# Tuning a minibinder against a DUF2200 domain-containing protein

The starting design is a 63-residue minibinder with three helices, and its target is a DUF2200 domain-containing protein. All structures and outcomes here are computational predictions, judged at the interface, and none is measured.

Target sequence: MAPKTKKTISKKPAGKKVAQEPPAATSGKPRMFGMSFARIYPLYVQKVEKKGRKKTDVDQAICWLTGYTPQKLKEQIKLEKDVETFFNQAPRPNPKASKVTGTVCGVVIEEIKDLVMRKVRVLDKLVDEIAKGKPMDEVLRK

Starting design: SKRERYKKLALRIAKRLMSEHGFNEFDARTAAFQFVDDDDPDPNLPDEEIERKVEEKVKKFLQ

Predicted structure:
Amino acid sequence: MAPKTKKTISKKPAGKKVAQEPPAATSGKPRMFGMSFARIYPLYVQKVEKKGRKKTDVDQAICWLTGYTPQKLKEQIKLEKDVETFFNQAPRPNPKASKVTGTVCGVVIEEIKDLVMRKVRVLDKLVDEIAKGKPMDEVLRK
Amino acid sequence: SKRERYKKLALRIAKRLMSEHGFNEFDARTAAFQFVDDDDPDPNLPDEEIERKVEEKVKKFLQ
């Protein structure tokens, strides 16, 4: 009877106690890209509501930027699509987003090369303008 | 002005998040600016207290 050669008993550890760690962001990729957009959306709404503006103004800005309908936007939020997927699956990214320029979060929007980063910064800029009382027909570039 | 003060605080918080906690620049800036503005802190608070409170919220949010 030949002895069994080493057989890596790799399977196992039913009792292994490893705390599940959420996926870490890579050093070159923002962690927020993997976060649910549903975690960020209420922050935008709260920002404008503190200034007497409306949740529907935020929805209009998002829909203008992405081409989602209000119903599709609600669905994406309910499905907890991550930020990167949310923007990459936008049905009609608005080409007029290129008219949203200037500084937000200390960065110049038109200098941003990553498309998802730029779309987030454009949205940040639109929400900031809503919070400052800018009329929606000026916020939503023509 | 209050706007310029909060911008400087947000940038300092973001820098510390990057250097001391290893956060990506985009994550650190986005969250710091969001929570400094969202907190609307009492303008009479010292800068370092505002920074401490906001930094704790940012770390919790980004985890």

The binder docks mainly through helix 2. Its Phe26 nestles among target Pro30, Met32, Phe33, Met117, Val120 and Arg121, while its Gln34 and Phe35 rest against target Leu43. In the following loop, Asp37 and Asp38 pair with target Lys47 and Lys50. From helix 3, Phe61 and Leu62 reach target Met32.

Each mutant is built on the current lead, initially the starting design, and compared with it. Residues belong to the binder unless labeled as the target's.

## Aspartate 27 to serine

Asp27, in helix 2, lies against target Pro30 and Arg31 and hydrogen bonds to the backbone of target Arg31 and Met32. Modeling suggests that, with serine here, the binder roughly retains its affinity. The current lead stays.

The binder shifts, and Ser27 only grazes target Phe33, Gly34 and Met35. New contacts from Phe26 to target Ile40 and Val83 may offset the lost hydrogen bonds.

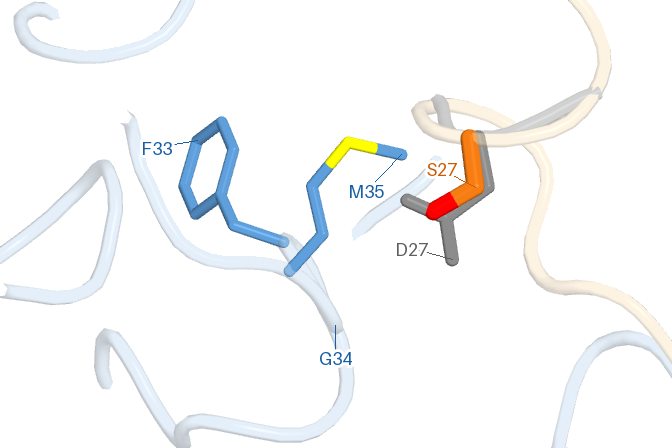
Aspartate 27 to serine near target Phe33, Gly34 and Met35, with the old binder overlaid on the new pose (old side chain gray, new one orange, target residues blue). Here and below, any dashes link polar atoms that lie close in one sampled model; a bond that most other predictions lack is treated as absent in the text.

## Phenylalanine 61 to valine

Phe61, in helix 3, covers target Met32, Met35 and Leu43, and its backbone hydrogen bonds to target Arg39. With valine, predicted binding goes down sharply, and the mutant is discarded.

Val61 merely brushes target Met35 and Arg39. It is probably too short to span the hydrophobic surface that the ring covers.

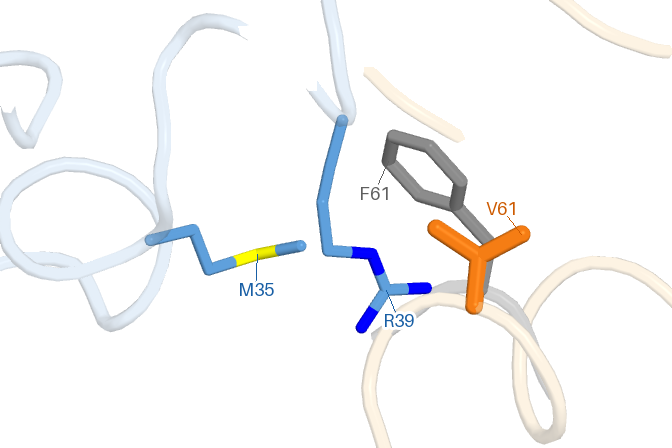
Phenylalanine 61 to valine near target Met35 and Arg39, with the old binder overlaid on the new pose.

## Proline 43 to alanine

Pro43 sits in the loop between helices 2 and 3, without lasting target contact. The predicted consequence of alanine is strengthened binding, so this mutant becomes the current lead.

Ala43 does not engage the target either. However, Asp37 switches from target Lys47 to Lys50, Asp38 pairs with target Lys51, and Phe23 meets target Arg31. Removing proline's backbone constraint may let the acidic loop settle more comfortably.

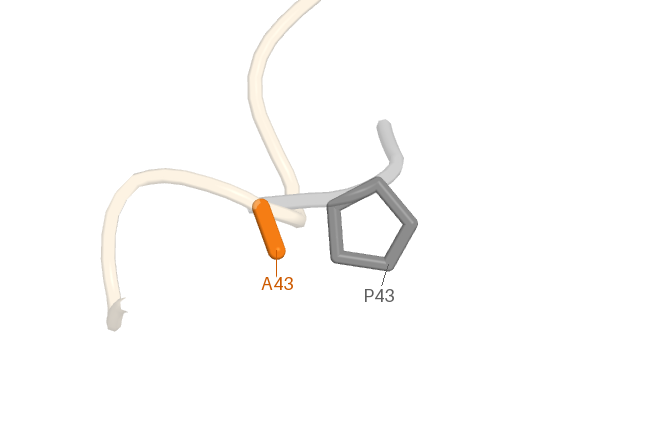
Proline 43 to alanine, with no target residue close enough to draw.

## Glutamine 34 to phenylalanine

Gln34, in helix 2, touches target Leu43 and hydrogen bonds to its backbone. Modeling suggests that the binder gains affinity with phenylalanine, and the substitution is carried forward.

The ring contacts target Ile40, Leu43 and Tyr44, while neighboring Phe33 picks up target Lys47. This largely hydrophobic patch seems to suit a nonpolar side chain better than an amide.

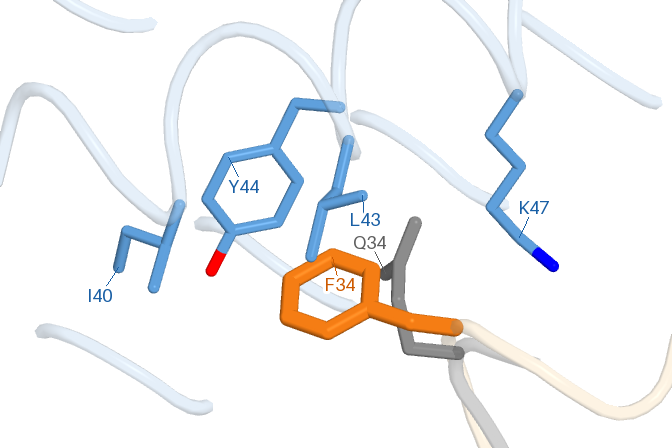
Glutamine 34 to phenylalanine, with target Ile40, Leu43, Tyr44 and Lys47.

## Phenylalanine 34 to valine

Phe34 now spans target Ile40, Leu43 and Tyr44. With valine in its place, computed binding falls steeply, so the current lead keeps phenylalanine.

Val34 reaches only target Leu43, and Phe33 loses its hold on target Lys47 and Asp124. Hydrophobic character apparently needs to come with enough length.

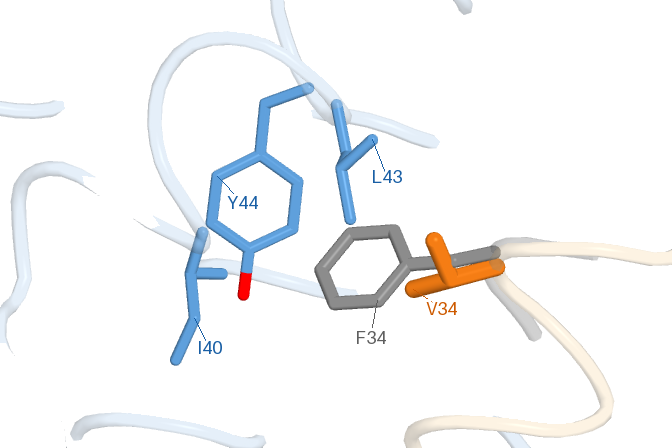
Phenylalanine 34 to valine, with target Ile40, Leu43 and Tyr44.

## Histidine 21 to asparagine, phenylalanine 34 to leucine, proline 41 to glutamate and glutamate 55 to lysine

His21 in helix 1, Pro41 in the loop and Glu55 in helix 3 have no stable target partners, whereas Phe34 occupies the hydrophobic patch. The expected consequence of these four substitutions is stronger binding, and all enter the current lead.

Leu34 keeps target Leu43 and Tyr44 but not Ile40, and the other new residues remain unengaged. Arg3 forms a salt bridge with target Asp128, and the Val36 backbone bonds to target Lys47. Leucine appears long enough for the patch, but no single substitution can take the credit.

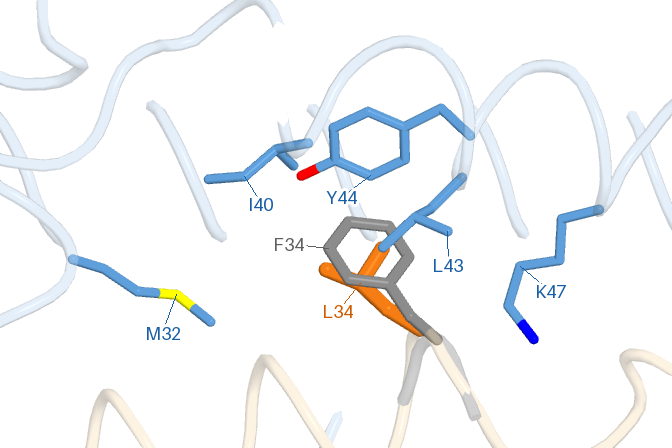
Phenylalanine 34 to leucine, with target Met32, Ile40, Leu43, Tyr44 and Lys47.

## Alanine 32 to arginine

Ala32 lies in helix 2 but makes no consistent target contact. Modeling suggests that affinity is about the same with arginine, and the current lead is unchanged.

Arg32 finds no partner either. Asn21 and Phe23 gain contact with target Arg31 while Arg3 loses its salt bridge, changes that may cancel out.

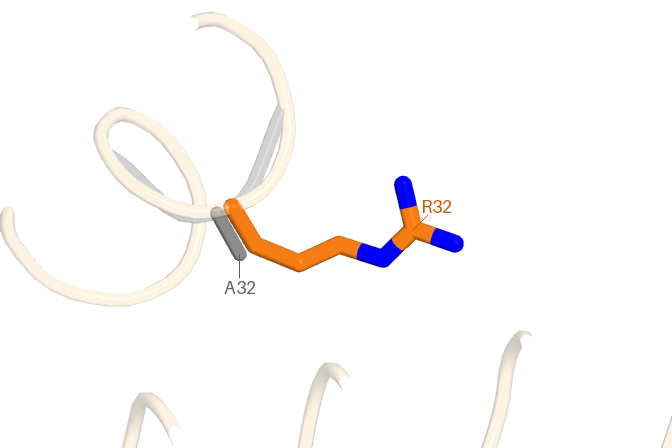
Alanine 32 to arginine, with no target residue near enough to show.

## Lysine 8 to glutamate

Lys8, in helix 1, has no regular contact with the target. When glutamate reverses its charge, predicted binding essentially stays put, and the substitution is not kept.

Glu8 is equally uninvolved, so charge at this position probably matters little to the interface.

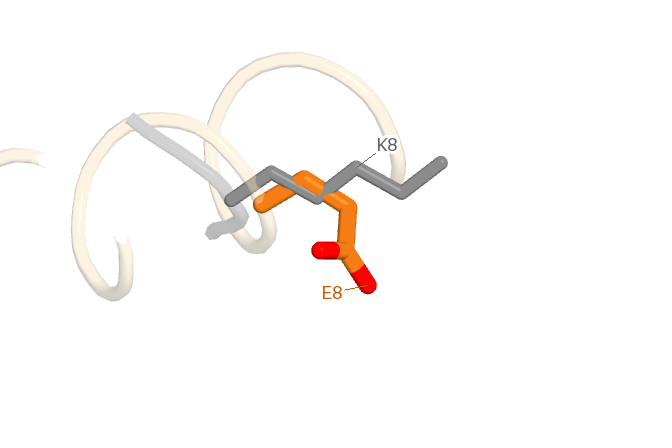
Lysine 8 to glutamate, with no target residue within drawing range.

## Leucine 34 to glycine

Leu34 leans on target Leu43 and Tyr44. The modeled consequence of glycine is greatly weakened binding, so leucine stays.

Gly34 loses both contacts, and Phe33 lets go of target Lys47, as it does with valine at 34. The uncovered patch is the likely cause, and glycine may also loosen the helix.

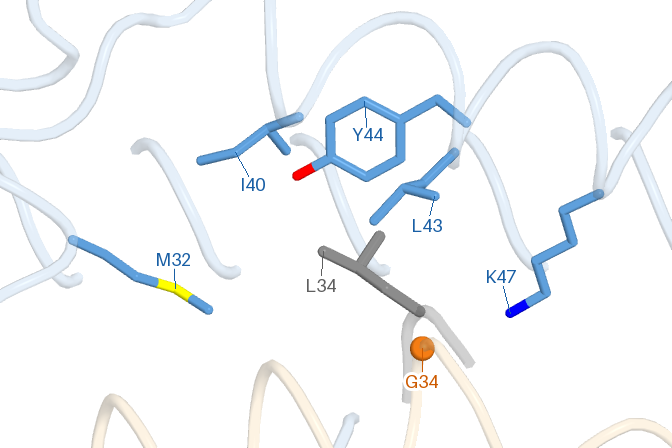
Leucine 34 to glycine, with target Met32, Ile40, Leu43, Tyr44 and Lys47.

## Arginine 3 to phenylalanine, aspartate 27 to asparagine and phenylalanine 33 to isoleucine

Arg3, in helix 1, pairs with target Asp128, and Asp27 bonds to the target backbone. Phe33, in helix 2, contacts target Lys47, Cys105, Asp124 and Asp128. Modeling suggests that this triple mutant loses a great deal of affinity, and it is dropped.

The binder shifts. Phe3 has no partner, Asn27 bonds to the backbone of target Arg31 and touches target Met35, and Ile33 retains only target Cys105. Each position gives something up, so the blame cannot be assigned to one.

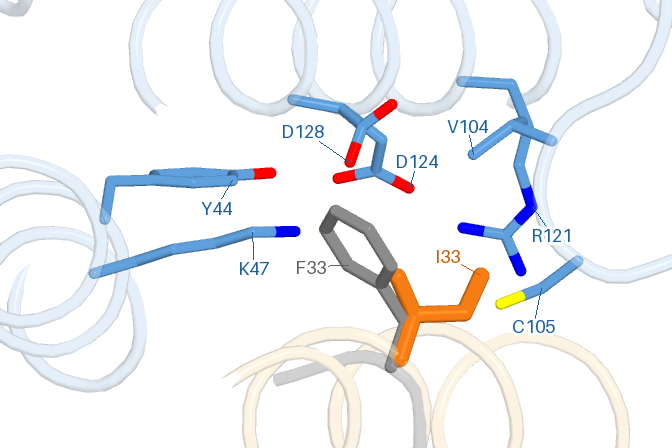
Phenylalanine 33 to isoleucine, with target residues including Lys47, Cys105, Asp124 and Asp128.

## Alanine 31 to glutamine

Ala31, in helix 2, just skims target Met32. With glutamine, predicted binding goes down, and alanine is retained.

Gln31 makes only glancing contact with target Met32 and Leu43. The binder shifts, and Phe61 and Leu62 both come off target Met32, suggesting that the longer side chain crowds this part of the interface.

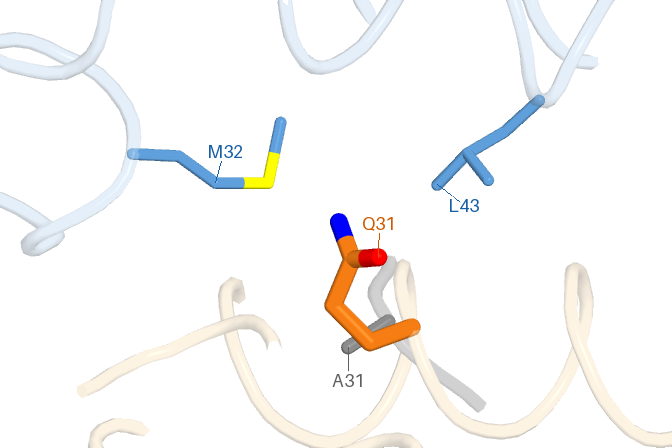
Alanine 31 to glutamine, with target Met32 and Leu43.

## Aspartate 27 to glutamate

Asp27 touches target Pro30 and hydrogen bonds to the backbone of target Arg31 and Met32. The computed consequence of lengthening it to glutamate is much weaker binding, so the current lead stands.

Glu27 forms a salt bridge with target Arg31 and touches target Met32, but the backbone hydrogen bonds disappear. Serine also loses those bonds, at little cost in the starting design, so the trouble may lie in accommodating the extra length. A new salt bridge need not mean a net gain.

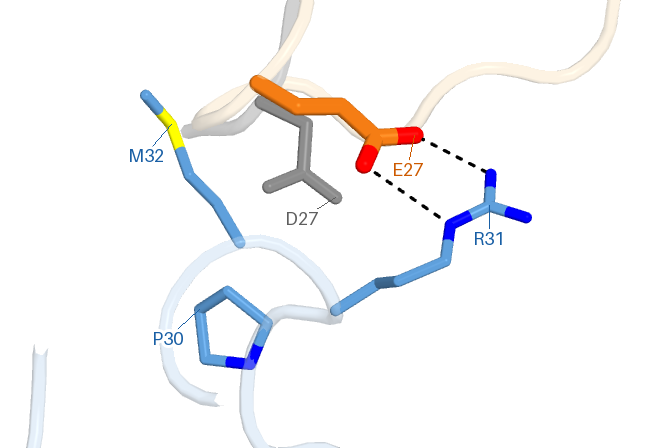
Aspartate 27 to glutamate, with target Pro30, Arg31 and Met32.

## Aspartate 27 to tyrosine, leucine 34 to tyrosine and aspartate 39 to leucine

Asp27 holds the target backbone, Leu34 meets target Leu43 and Tyr44, and Asp39 in the loop grazes target Lys50. Modeling suggests a large loss of affinity when all three change, and the mutant is set aside.

The binder docks differently. Tyr27 lies against target Met35, Arg39 and Ile40, Tyr34 trades target Tyr44 for target Gln46 and Lys47, and Leu39 is unengaged. The two bulky rings may not fit the previous arrangement, although the substitutions' effects cannot be separated.

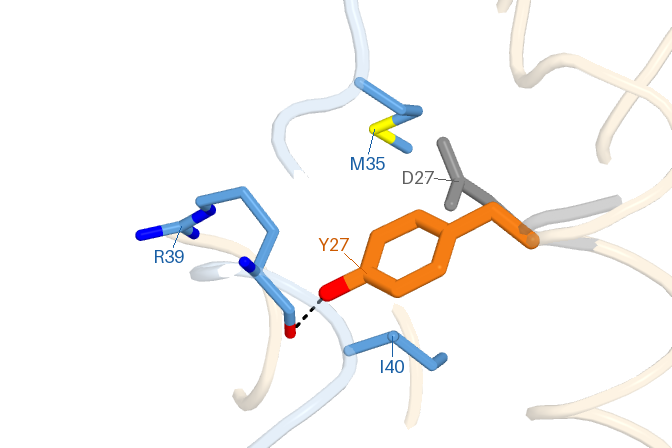
Aspartate 27 to tyrosine near target Met35, Arg39 and Ile40, with the old binder overlaid on the new pose.

## Phenylalanine 26 to isoleucine

Phe26 is surrounded by target Pro30, Met32, Phe33, Met117, Val120 and Arg121. With isoleucine, expected binding drops markedly, so phenylalanine remains.

Ile26 keeps only target Pro30 and Met117, and helix 3 loses contact with target Met32. The smaller, branched side chain probably cannot fill this mostly hydrophobic pocket.

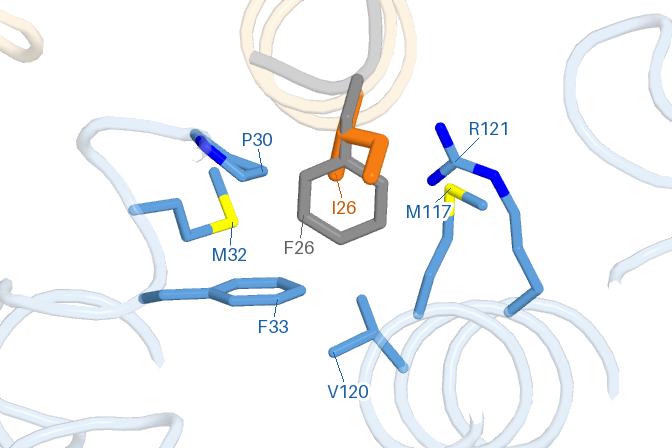
Phenylalanine 26 to isoleucine, with target Pro30, Met32, Phe33, Met117, Val120 and Arg121.

## Arginine 5 to lysine, alanine 32 to arginine and lysine 57 to phenylalanine

Arg5, Ala32 and Lys57 sit in helices 1, 2 and 3, respectively, and none has a persistent target contact. The predicted consequence of changing them together is strengthened binding, making this mutant the current lead.

Arg32 lightly touches target Cys105 and Gly106, while Lys5 and Phe57 remain unengaged. The binder shifts: the Asn21 backbone bonds to target Arg31, Phe23 meets target Arg31 and Met35, and Arg3 loses its salt bridge. Arginine 32 alone makes little difference, so the gain probably needs at least one companion substitution. The new residues' own contacts do not explain it.

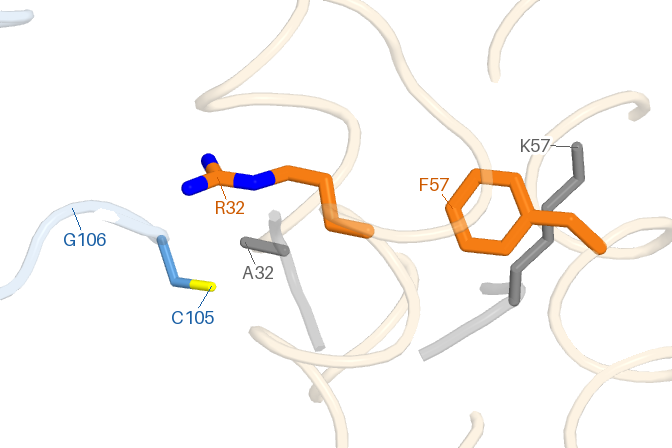
Alanine 32 to arginine and lysine 57 to phenylalanine, with target Cys105 and Gly106.

## Aspartate 38 to tryptophan

In the current lead, loop residue Asp38 pairs with target Lys132 but also sits near the like charge of target Asp128. Modeling suggests that the binder keeps about the same affinity with tryptophan, which is not adopted.

Trp38 rests against target Lys132. Removing an attraction and a repulsion together may leave the balance even.

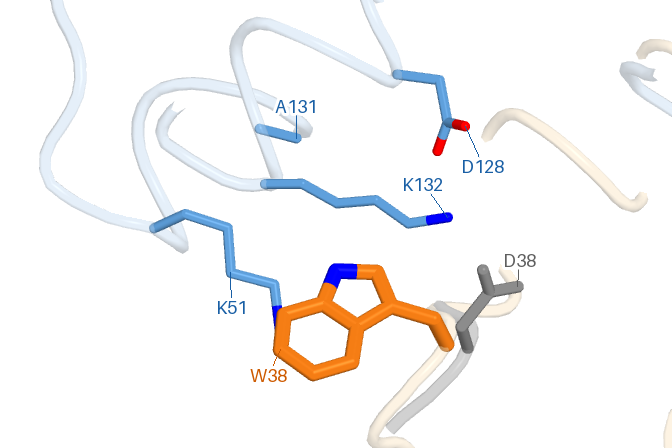
Aspartate 38 to tryptophan, with target Lys51, Asp128, Ala131 and Lys132.

## Phenylalanine 33 to arginine

Phe33 now lies among target Tyr44, Lys47, Val104, Cys105, Asp124, Val127 and Asp128. With arginine, predicted binding goes far down, and the substitution is rejected.

Arg33 keeps target Cys105 and forms a salt bridge with target Asp128, but it sits near the positive target Lys47 and loses most of the ring's packing. The salt bridge apparently cannot repay those costs.

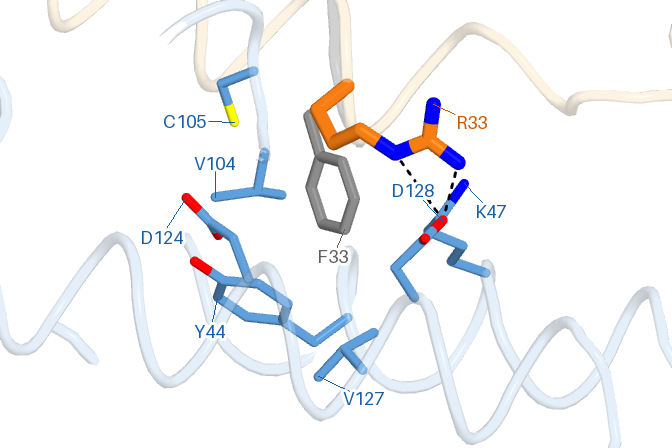
Phenylalanine 33 to arginine, with target Tyr44, Lys47, Val104, Cys105, Asp124, Val127 and Asp128.

## The resulting design

The best design overall is the lead established by arginine 5 to lysine, alanine 32 to arginine and lysine 57 to phenylalanine. It also inherits Asn21, Leu34, Glu41, Ala43 and Lys55. It is predicted to bind far better than the starting design, and its interface is modeled with confidence.

Final sequence: SKREKYKKLALRIAKRLMSENGFNEFDARTARFLFVDDDDEDANLPDEEIERKVKEFVKKFLQ

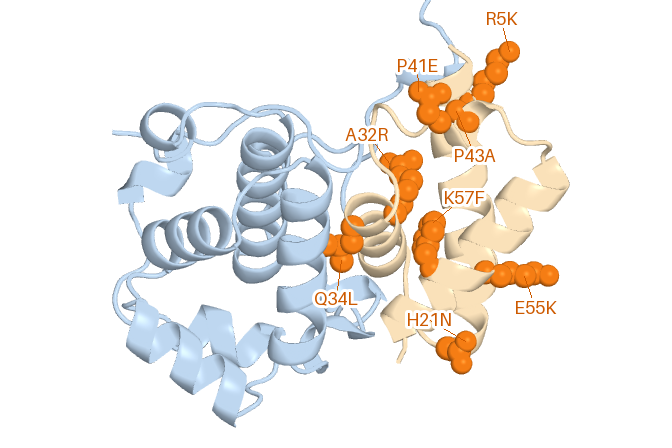
The whole final complex, with the target pale blue, the binder pale orange and side chains that differ from the start as orange spheres.

## What this target wants from a binder

The predictions favor large hydrophobic side chains at binder positions 26, 33, 34 and 61. Phenylalanine suits the pocket beside target Met117 at position 26, the site around target Cys105 at 33, and the surface around target Met32 and Met35 at 61. Isoleucine at 26, arginine at 33 and valine at 61 are each strongly disfavored. At 34, leucine and phenylalanine reach both target Leu43 and Tyr44, whereas valine and glycine fall short.

Near target Met32, the models prefer compact residues: aspartate or serine over glutamate at 27, and alanine over glutamine at 31. The acidic loop complements target Lys47, Lys50 and Lys51, chiefly through Asp37, though no mutant tests that residue. Charge at 8 and 38 seems to matter little.

Positions without direct contacts can also improve predicted binding, as alanine at 43 shows. Overall, the predictions favor exploring such positions while keeping the hydrophobic anchors, and disfavor trading a close fit for a salt bridge.